# A nanobody against a MoaD/ThiS family protein

The target is a MoaD/ThiS family protein from a Chloroflexota bacterium.

Target sequence: MSEIAVRVRYFNVLAVYAGTKQAEVTLPAGTTVRGLLDRLVETNPDAFRRALVRGDALSSYLRVFRNDTLVGADGFDEPVAEGDQFMLFPAIAGGAGV

Starting nanobody, numbered sequentially along the chain: QVQLQESGGGLVQAGGSLRLSCAASRSIFSSYTMNWYRQPPGMQRELVATIGIFGGTRYADSVKGRFTISRDRARNTVYLQMNSLKPEDTGVYYCNALEPRGGSYGRPQYWGQGTQVTVSS

Computed backbone of the complex, before any changes:
């Protein structure tokens, strides 16, 4: 068995759309942070996806923390590890004039 | 409505390589998971590779390490790079666009018409 588990905490509107403040997510070993985000949008309502994506790309106002460290552009392609703790903060301010 | 058109299939000797392309009629990658399926002769269609909205990739065990899914957002095109091809990889390859789970009633999906890949020994 080559599966790992991580924990994800949802902040702001994401918690509302997910119906929970946190989830444990089981993933194949080797899954990247991008792959985690894909799993989360695949398993939550469409409103959840819309909160993470702006136009054709990941929202530049989404902040993802992995073990209390902000995930930078290169960090999205790193594999997640057993026991990782993620925090997701969706865009709050600076949206397209809304 | 989305139209998908595959290309790049053909006849190749075992050990060879092919690159399949799937052109979408409009920009869809922020809203759809993209998949490659294949249907071997006399068998049911099987999932080969997936690229998610954020770019995470997944592969069937039978192709892992040999096939690579990728995309070009500017051209609305998904690729399947197939290396180290085997006769078992022979089949019709289909491009598929699937909405993420979240709607109340099913997940809309679109299929291309398929492109034949034949791997000779």
């Amino acid at each position: 068995m080559s599966e790992i588990a991580v924990r994800v905490r949802y902040f702001n509107v994401l918690a509302v759309y997910a119906g929970t403040k946190q989830a444990e997510v089981t993933l194949p070993a080797g899954t990247t942070v991008r792959g985690l985000l894909d799993r989360l949008v695949e398993t939550n309502p469409d409103a959840f996806r819309r909160a993470l994506v702006r136009g054709d790309a990941l929202s530049s106002y989404l902040r993802v923390f992995r073990n209390d460290t902000l995930v930078g552009a290169d960090g999205f392609d790193e594999p997640v590890a057993e026991g990782d703790q993620f925090m997701l903060f969706p865009a709050i301010a600076g949206g397209a004039g809304v | 409505q989305v139209q998908l058109q595959e290309s790049g299939g053909g006849l190749v000797q075992a050990g060879g390589s092919l690159r399949l392309s799937c052109a979408a009629s409009r920009s869809i990658f922020s809203s759809y998971t993209m998949n490659w399926y294949r249907q071997p002769p006399g068998m049911q269609r099987e999932l080969v590779a997936t690229i998610g909205i954020f770019g995470g990739t997944r592969y069937a065990d039978s192709v892992k390490g040999r096939f690579t899914i990728s995309r070009d957002r500017a051209r609305n095109t998904v690729y399947l790079q197939m290396n180290s091809l085997k006769p078992e990889d022979t089949g019709v390859y289909y491009c598929n666009a699937l909405e993420p789970r979240g709607g109340s009633y099913g997940r809309p999906q679109y299929w291309g018409q398929g492109t034949q890949v034949t791997v000779s020994s």

All structures and changes in binding described here come from prediction, and none has been measured.

## G52P

Predicted affinity falls with G52P, relative to the starting design that serves as the baseline. Gly52, in the binder's CDR2, only grazes Asp38 on a target helix. Proline rests against that aspartate, and the binder's framework Arg73 gains contact with target Asp56. The added contacts do not explain the loss, but proline allows far fewer backbone angles than glycine and may strain the loop.

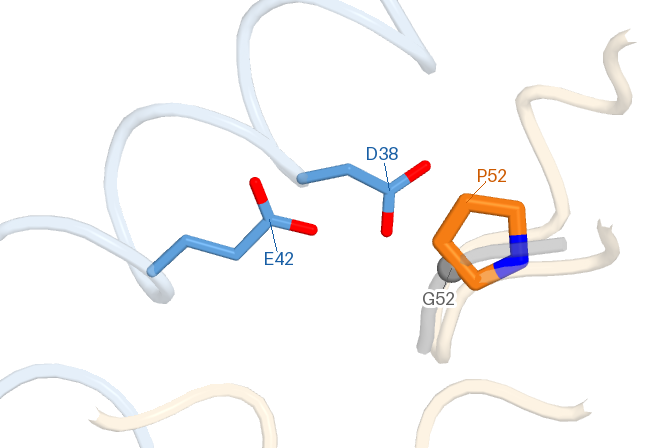
G52P beside target Asp38 and Glu42, with the old side chain in gray, the new one in orange and target residues in blue. The close-ups each come from a single predicted structure, whose polar contacts are dashed; a bond that most other predictions lack is treated as absent in the text.

## S31E/F54I/G55N/R101W

This mutant is predicted to be strongly deleterious, and no reliable bound structure emerges. In the baseline, Ser31 of CDR1, Gly55 of CDR2 and Arg101 of CDR3 touch the target only lightly. Phe54 of CDR2 is deeply involved: it lies among target Leu37, Asp38, Val41, Leu52, Val53 and Leu58, while its backbone hydrogen-bonds to Arg34 and Asp38. A smaller, branched isoleucine might fill this largely hydrophobic pocket poorly, although any of the four edits could contribute.

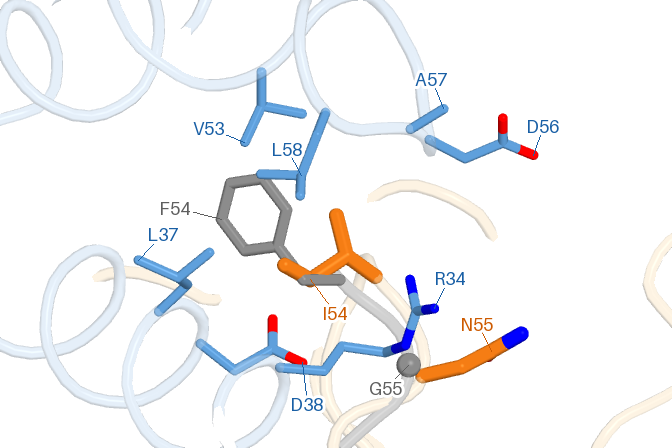
F54I and G55N with target Arg34, Leu37, Asp38, Val53, Asp56, Ala57 and Leu58.

## I53L

I53L is expected to hurt binding. In the baseline, CDR2's Ile53 leans on target Arg49 and makes a backbone hydrogen bond to Asp38. With leucine, the binder cannot be placed with confidence. The two side chains are alike in size and hydrophobicity, so shape may be what matters: isoleucine branches next to the backbone and could restrain the loop more effectively.

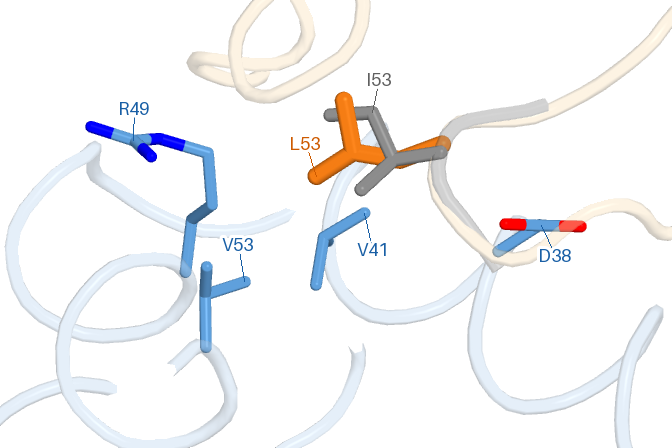
I53L among target Asp38, Val41, Arg49 and Val53.

## G52A

Predicted affinity falls sharply with G52A. The baseline glycine's faint contact with target Asp38 gives way to an uncertain binding mode. Since alanine adds only a methyl group, CDR2 may depend on glycine's backbone freedom or on the absence of a side chain. Bulk alone is an incomplete explanation, because the larger proline does less harm.

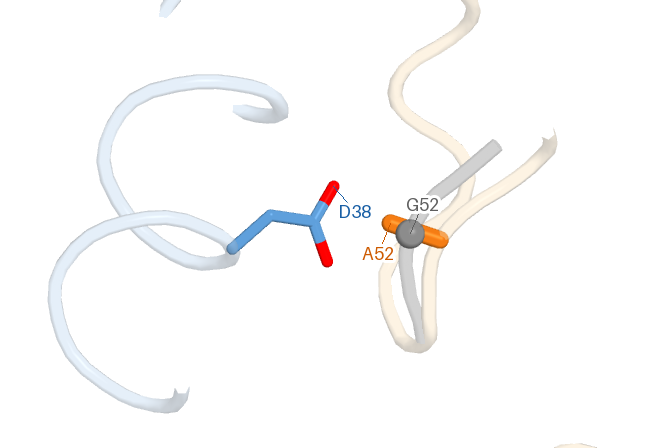
G52A next to target Asp38.

## G52Q

G52Q is computed to be highly unfavorable. Glutamine could in principle donate a hydrogen bond to target Asp38, which the baseline glycine only brushes, but the mutant has no dependable docked arrangement. Cyclic, small and polar replacements all trail glycine here, suggesting that its role is to give CDR2 its shape.

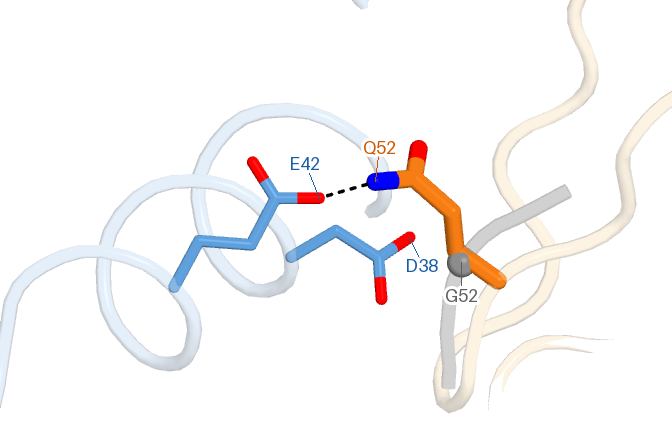
G52Q near target Asp38 and Glu42.

## S30L

S30L is predicted to be neutral, and the baseline is unchanged. Ser30 of CDR1 hydrogen-bonds to the backbone of Gly55 in a target loop and sits against Asp56. Leucine has no hydroxyl and loses that bond, but it reaches target Leu58 while keeping the Asp56 contact and a backbone hydrogen bond to Arg49. The new hydrophobic contact appears to offset the lost polar one.

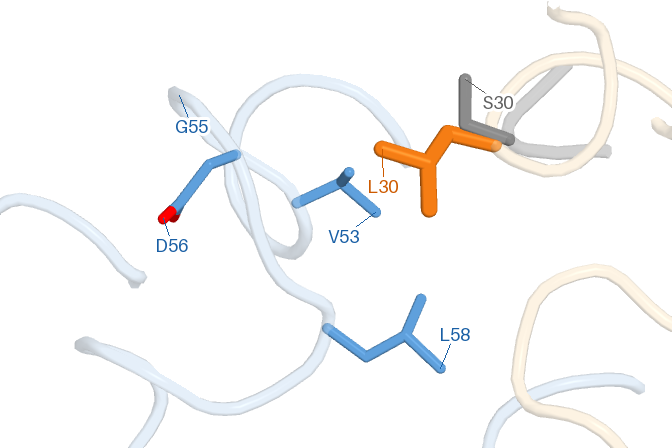
S30L facing target Val53, Gly55, Asp56 and Leu58.

## G55I

G55I is expected to hurt binding badly. The binder's Gly55 skims target Arg34 and Asp38, and with isoleucine in its place the modelled complex is unreliable. This glycine lies between Phe54 and Gly56, whose backbones both hydrogen-bond to Asp38. Glycine readily adopts turn conformations that are costly for other residues, so a substitution could disturb its neighbors' bonds.

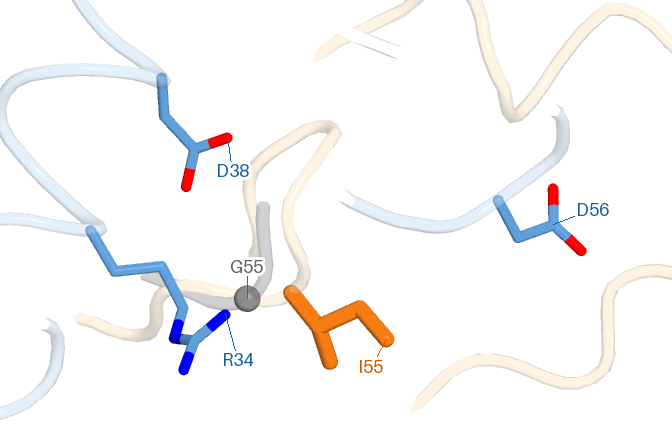
G55I with target Arg34, Asp38 and Asp56.

## G55Q

Predicted affinity also falls steeply with G55Q. Glutamine seems chemically better suited than isoleucine to target Arg34 and Asp38, the charged residues beside the baseline glycine, yet the binder again finds no well-defined position. That polar and hydrophobic side chains fare alike points to a limit on space or backbone geometry.

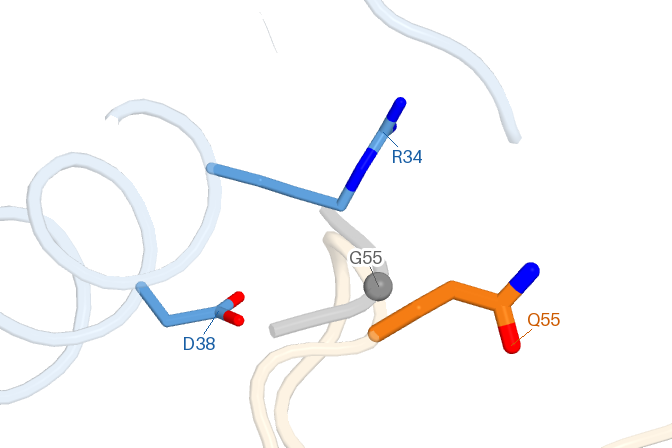
G55Q beside target Arg34 and Asp38.

## G52T/I53E/G55D/R101Y

These four edits together are computed to be very unfavorable, and they yield no trustworthy complex. The mutant replaces two CDR2 glycines that are already sensitive to single edits. It also puts carboxylates at binder positions 53 and 55, close to target Asp38, where repulsion is plausible. The effect of exchanging the loosely engaged Arg101 for tyrosine cannot be separated from the rest.

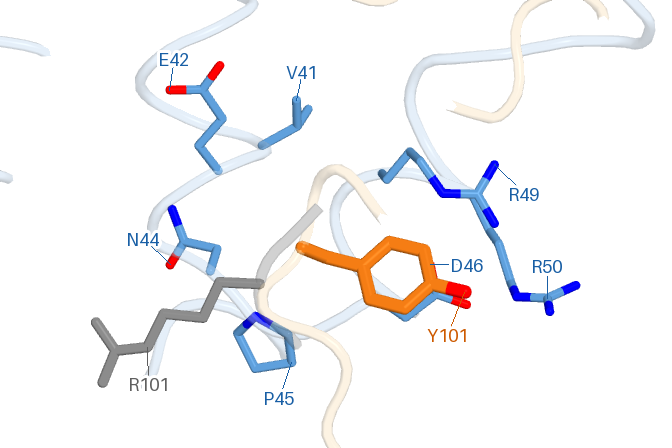
R101Y, with the mutant laid onto the earlier design's pose, near target Val41, Glu42, Asn44, Pro45, Asp46, Arg49 and Arg50.

## R101V

R101V is predicted to be deleterious. The binder's Arg101 makes glancing contacts along the target from Val41 to Asp46, and valine keeps all of them except that with Thr43. So small a difference says little about the outcome. The stretch includes the acidic Glu42 and Asp46, however, and arginine's positive charge may be useful even without a steady salt bridge.

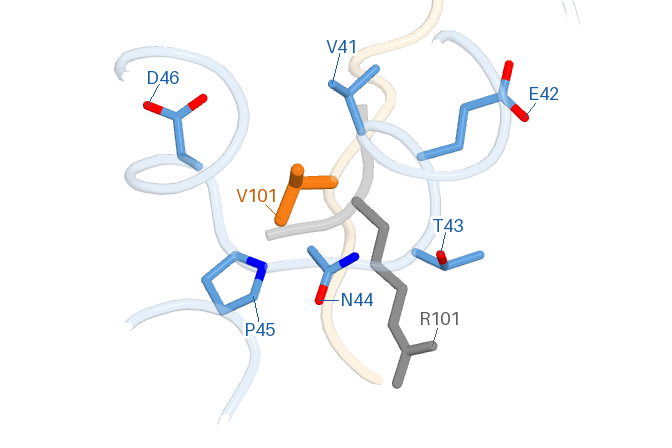
R101V alongside target Val41, Glu42, Thr43, Asn44, Pro45 and Asp46.

## S30V/T33S/P100V/Y105G

Predicted affinity rises with this mutant, which becomes the baseline. In CDR3, Pro100 rests on target Glu42, whereas Val100 reaches Val41 as well. The binder's Ile53 also comes into contact with Val41, so more nonpolar surface gathers around this hydrophobic helix residue.

In CDR1, Val30 gives up serine's hydrogen bond to target Gly55 but keeps the Asp56 contact and the backbone bond to Arg49. Ser33 loses threonine's slight touch on Glu42, and neither tyrosine nor glycine at CDR3 position 105 engages the target steadily. Better coverage of Val41 is a reasonable explanation for the gain, but no single edit can be credited.

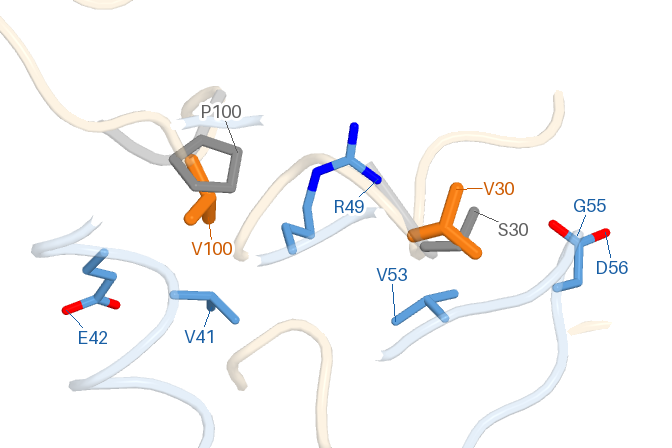
S30V and P100V with target Val41, Glu42, Arg49, Val53, Gly55 and Asp56.

## G56T

G56T is predicted to be severely deleterious against the new baseline. Gly56 of CDR2 makes a backbone hydrogen bond to target Asp38. Threonine retains it, adds hydrogen bonds to Asp38 and to the backbone of Arg34 and Gly35, and presses against Gly35 and Asp38.

Other contacts move at the same time. The binder's Phe54 trades target Leu52 for Leu62, Arg73 loses its hydrogen bond to the Asp56 backbone, and Gly102 gains a backbone bond with Glu42. Making room for threonine may shift the binder into a poorer overall fit, showing that extra local bonds need not improve an interface.

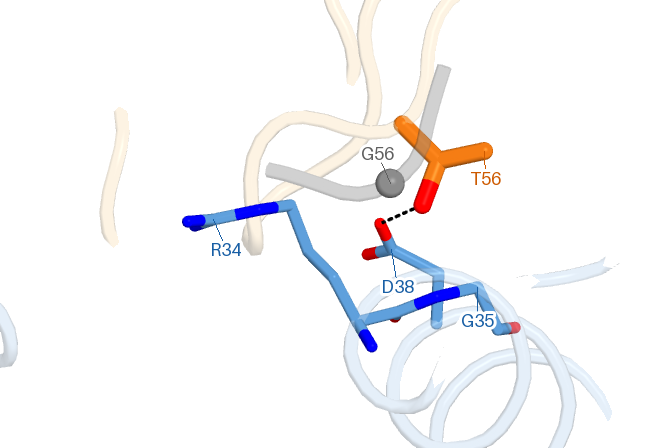
G56T against target Arg34, Gly35 and Asp38.

## I53P

I53P is computed to be favorable and is carried forward. Ile53 touches target Val41 and Arg49 and hydrogen-bonds to Asp38 through its backbone. Proline, which has no backbone NH, gives up these interactions and lays its ring against Asp38.

The gains appear elsewhere on the binder: Phe29 meets target Asp56, Arg73 forms a salt bridge with that aspartate, and Ser33 hydrogen-bonds to Glu42. The ring may hold CDR2 in a shape that seats the whole binder better. A benefit from backbone restraint would also fit the weaker showing of the more flexible leucine.

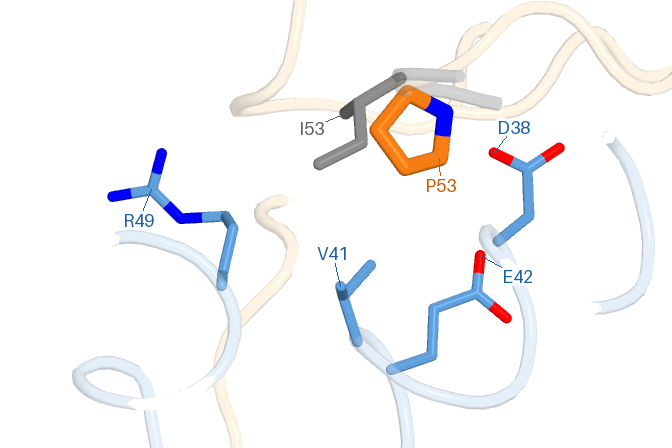
I53P among target Asp38, Val41, Glu42 and Arg49.

## G102K

G102K is expected to help, and it joins the baseline. Gly102 of CDR3 shares a backbone hydrogen bond with target Asn44, whereas Lys102 has no lasting contact with the target. The neighboring Arg101 settles against target Asp46, while Val100 leaves Glu42 and Val30 loses its backbone bond to Arg49.

These contacts do not clearly account for the improvement. Lysine may reshape CDR3 to the advantage of Arg101, or add a longer-range attraction to the target's acidic residues.

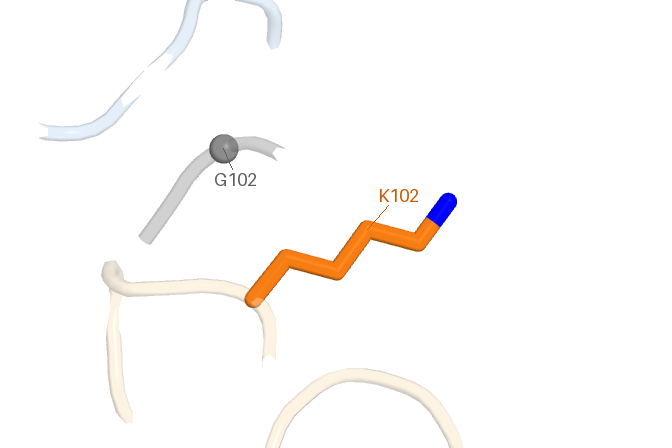
G102K, with the old binder laid onto the new pose and no target residue close enough to be drawn.

## S33I/P53L/S104R/G105Y

Predicted affinity falls a long way with this mutant. Ile33 touches target Glu42 but cannot supply serine's hydrogen bond. Leu53 exchanges proline's contact with Asp38 for a backbone bond to it and a contact with Arg49. Positions 104 and 105 have no steady hold on the target before or after.

Elsewhere, the binder's Val100 loses target Val41 and Arg49, and Arg107 stops resting against Glu42, though it bonds to that residue's backbone. Val30 regains its bond to Arg49, and Phe54 touches Leu52. A looser CDR2 and a displaced CDR3 could explain the decline, but the four edits cannot be weighed separately.

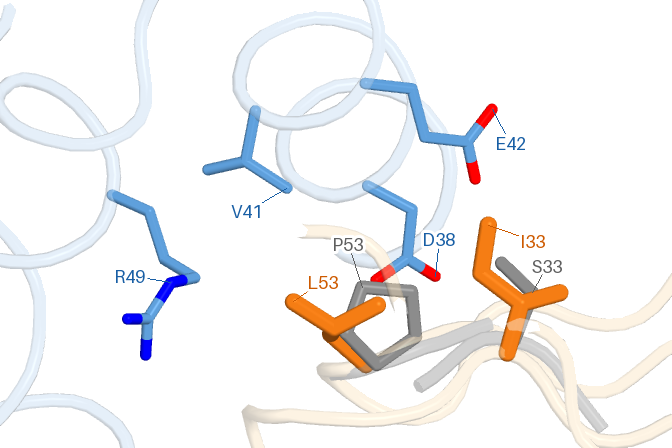
P53L and S33I with target Asp38, Val41, Glu42 and Arg49.

## F54W

F54W is computed to be strongly unfavorable. The baseline's Phe54 nestles among target Leu37, Asp38, Val41, Val53 and Leu58, with backbone bonds to Arg34 and Asp38. With tryptophan, no credible binding mode remains. The pocket seems to demand a particular shape, and the larger indole may be unable to enter without pulling the backbone away from its partners.

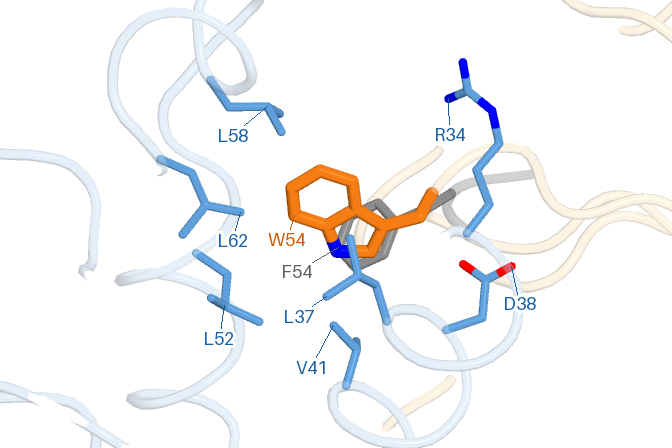
F54W with target Arg34, Leu37, Asp38, Val41, Leu52, Leu58 and Leu62.

## S27H/S33G/F54M/R107Y

This combination is expected to hurt binding greatly. Met54 keeps phenylalanine's pocket contacts and backbone bonds, though a flexible chain may fill the space less snugly than a ring. His27 in CDR1, like the serine it replaces, only skirts target Asp56.

The clearest change is at target Glu42, which loses both the hydrogen bond from Ser33 and the salt bridge from CDR3's Arg107. Neither Gly33 nor Tyr107 holds the target steadily. In addition, the binder's Phe29 leaves Asp56 and Val100 leaves Arg49, while Val30 regains its bond to Arg49 and Arg73 rests against Asp56. Depriving Glu42 of these partners is a plausible cause, although no edit is isolated.

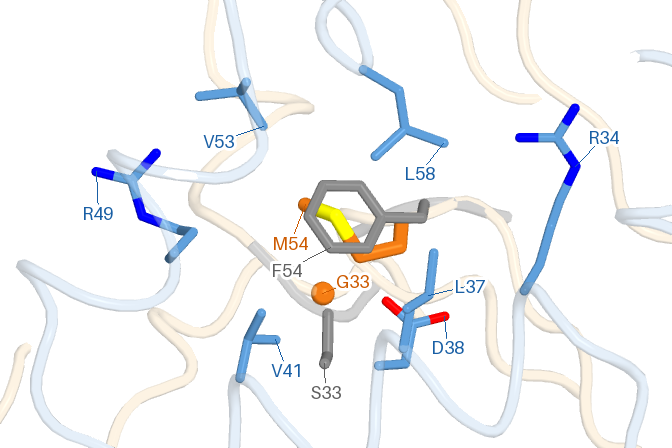
F54M and S33G with target Arg34, Leu37, Asp38, Val41, Arg49, Val53 and Leu58.

## The resulting design

The best design carries S30V/T33S/I53P/P100V/G102K/Y105G. Its predicted affinity is far above that of the starting nanobody, and its interface is modelled with confidence.

Final sequence: QVQLQESGGGLVQAGGSLRLSCAASRSIFVSYSMNWYRQPPGMQRELVATIGPFGGTRYADSVKGRFTISRDRARNTVYLQMNSLKPEDTGVYYCNALEVRKGSGGRPQYWGQGTQVTVSS

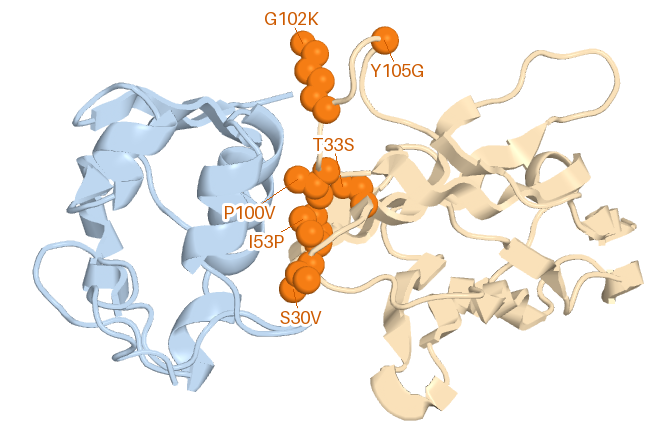
The whole final complex, with the target in pale blue, the binder in pale orange and the side chains that differ from the start as orange spheres.

## What the target wants from a binder

The predictions favor phenylalanine at binder position 54, in the pocket lined by target Leu37, Val41, Val53 and Leu58. Around it, CDR2 presents backbone groups to target Arg34 and Asp38, and does best with glycines at 52, 55 and 56 and proline at 53.

Modest hydrophobic side chains suit the flanking sites. The binder's Val100 covers target Val41 and Arg49, and Val30 lies along the loop at Val53, Asp56 and Ala57, with Phe29 also against Asp56. Both valines arrive in a combined mutant, so their individual worth is uncertain.

The target's acidic residues are best met with positive or hydrogen-bonding partners: Arg73 at Asp56, Ser33 and Arg107 at Glu42, and Arg101 at Asp46. Lysine at binder position 102 is also favored, despite having no steady contact.

The predictions argue against replacing the glycines at 52, 55 and 56, even where new hydrogen bonds result, and against leucine at 53, tryptophan at 54 or valine at 101. More tentatively, they disfavor placing acidic side chains near target Asp38 or removing the partners of Glu42.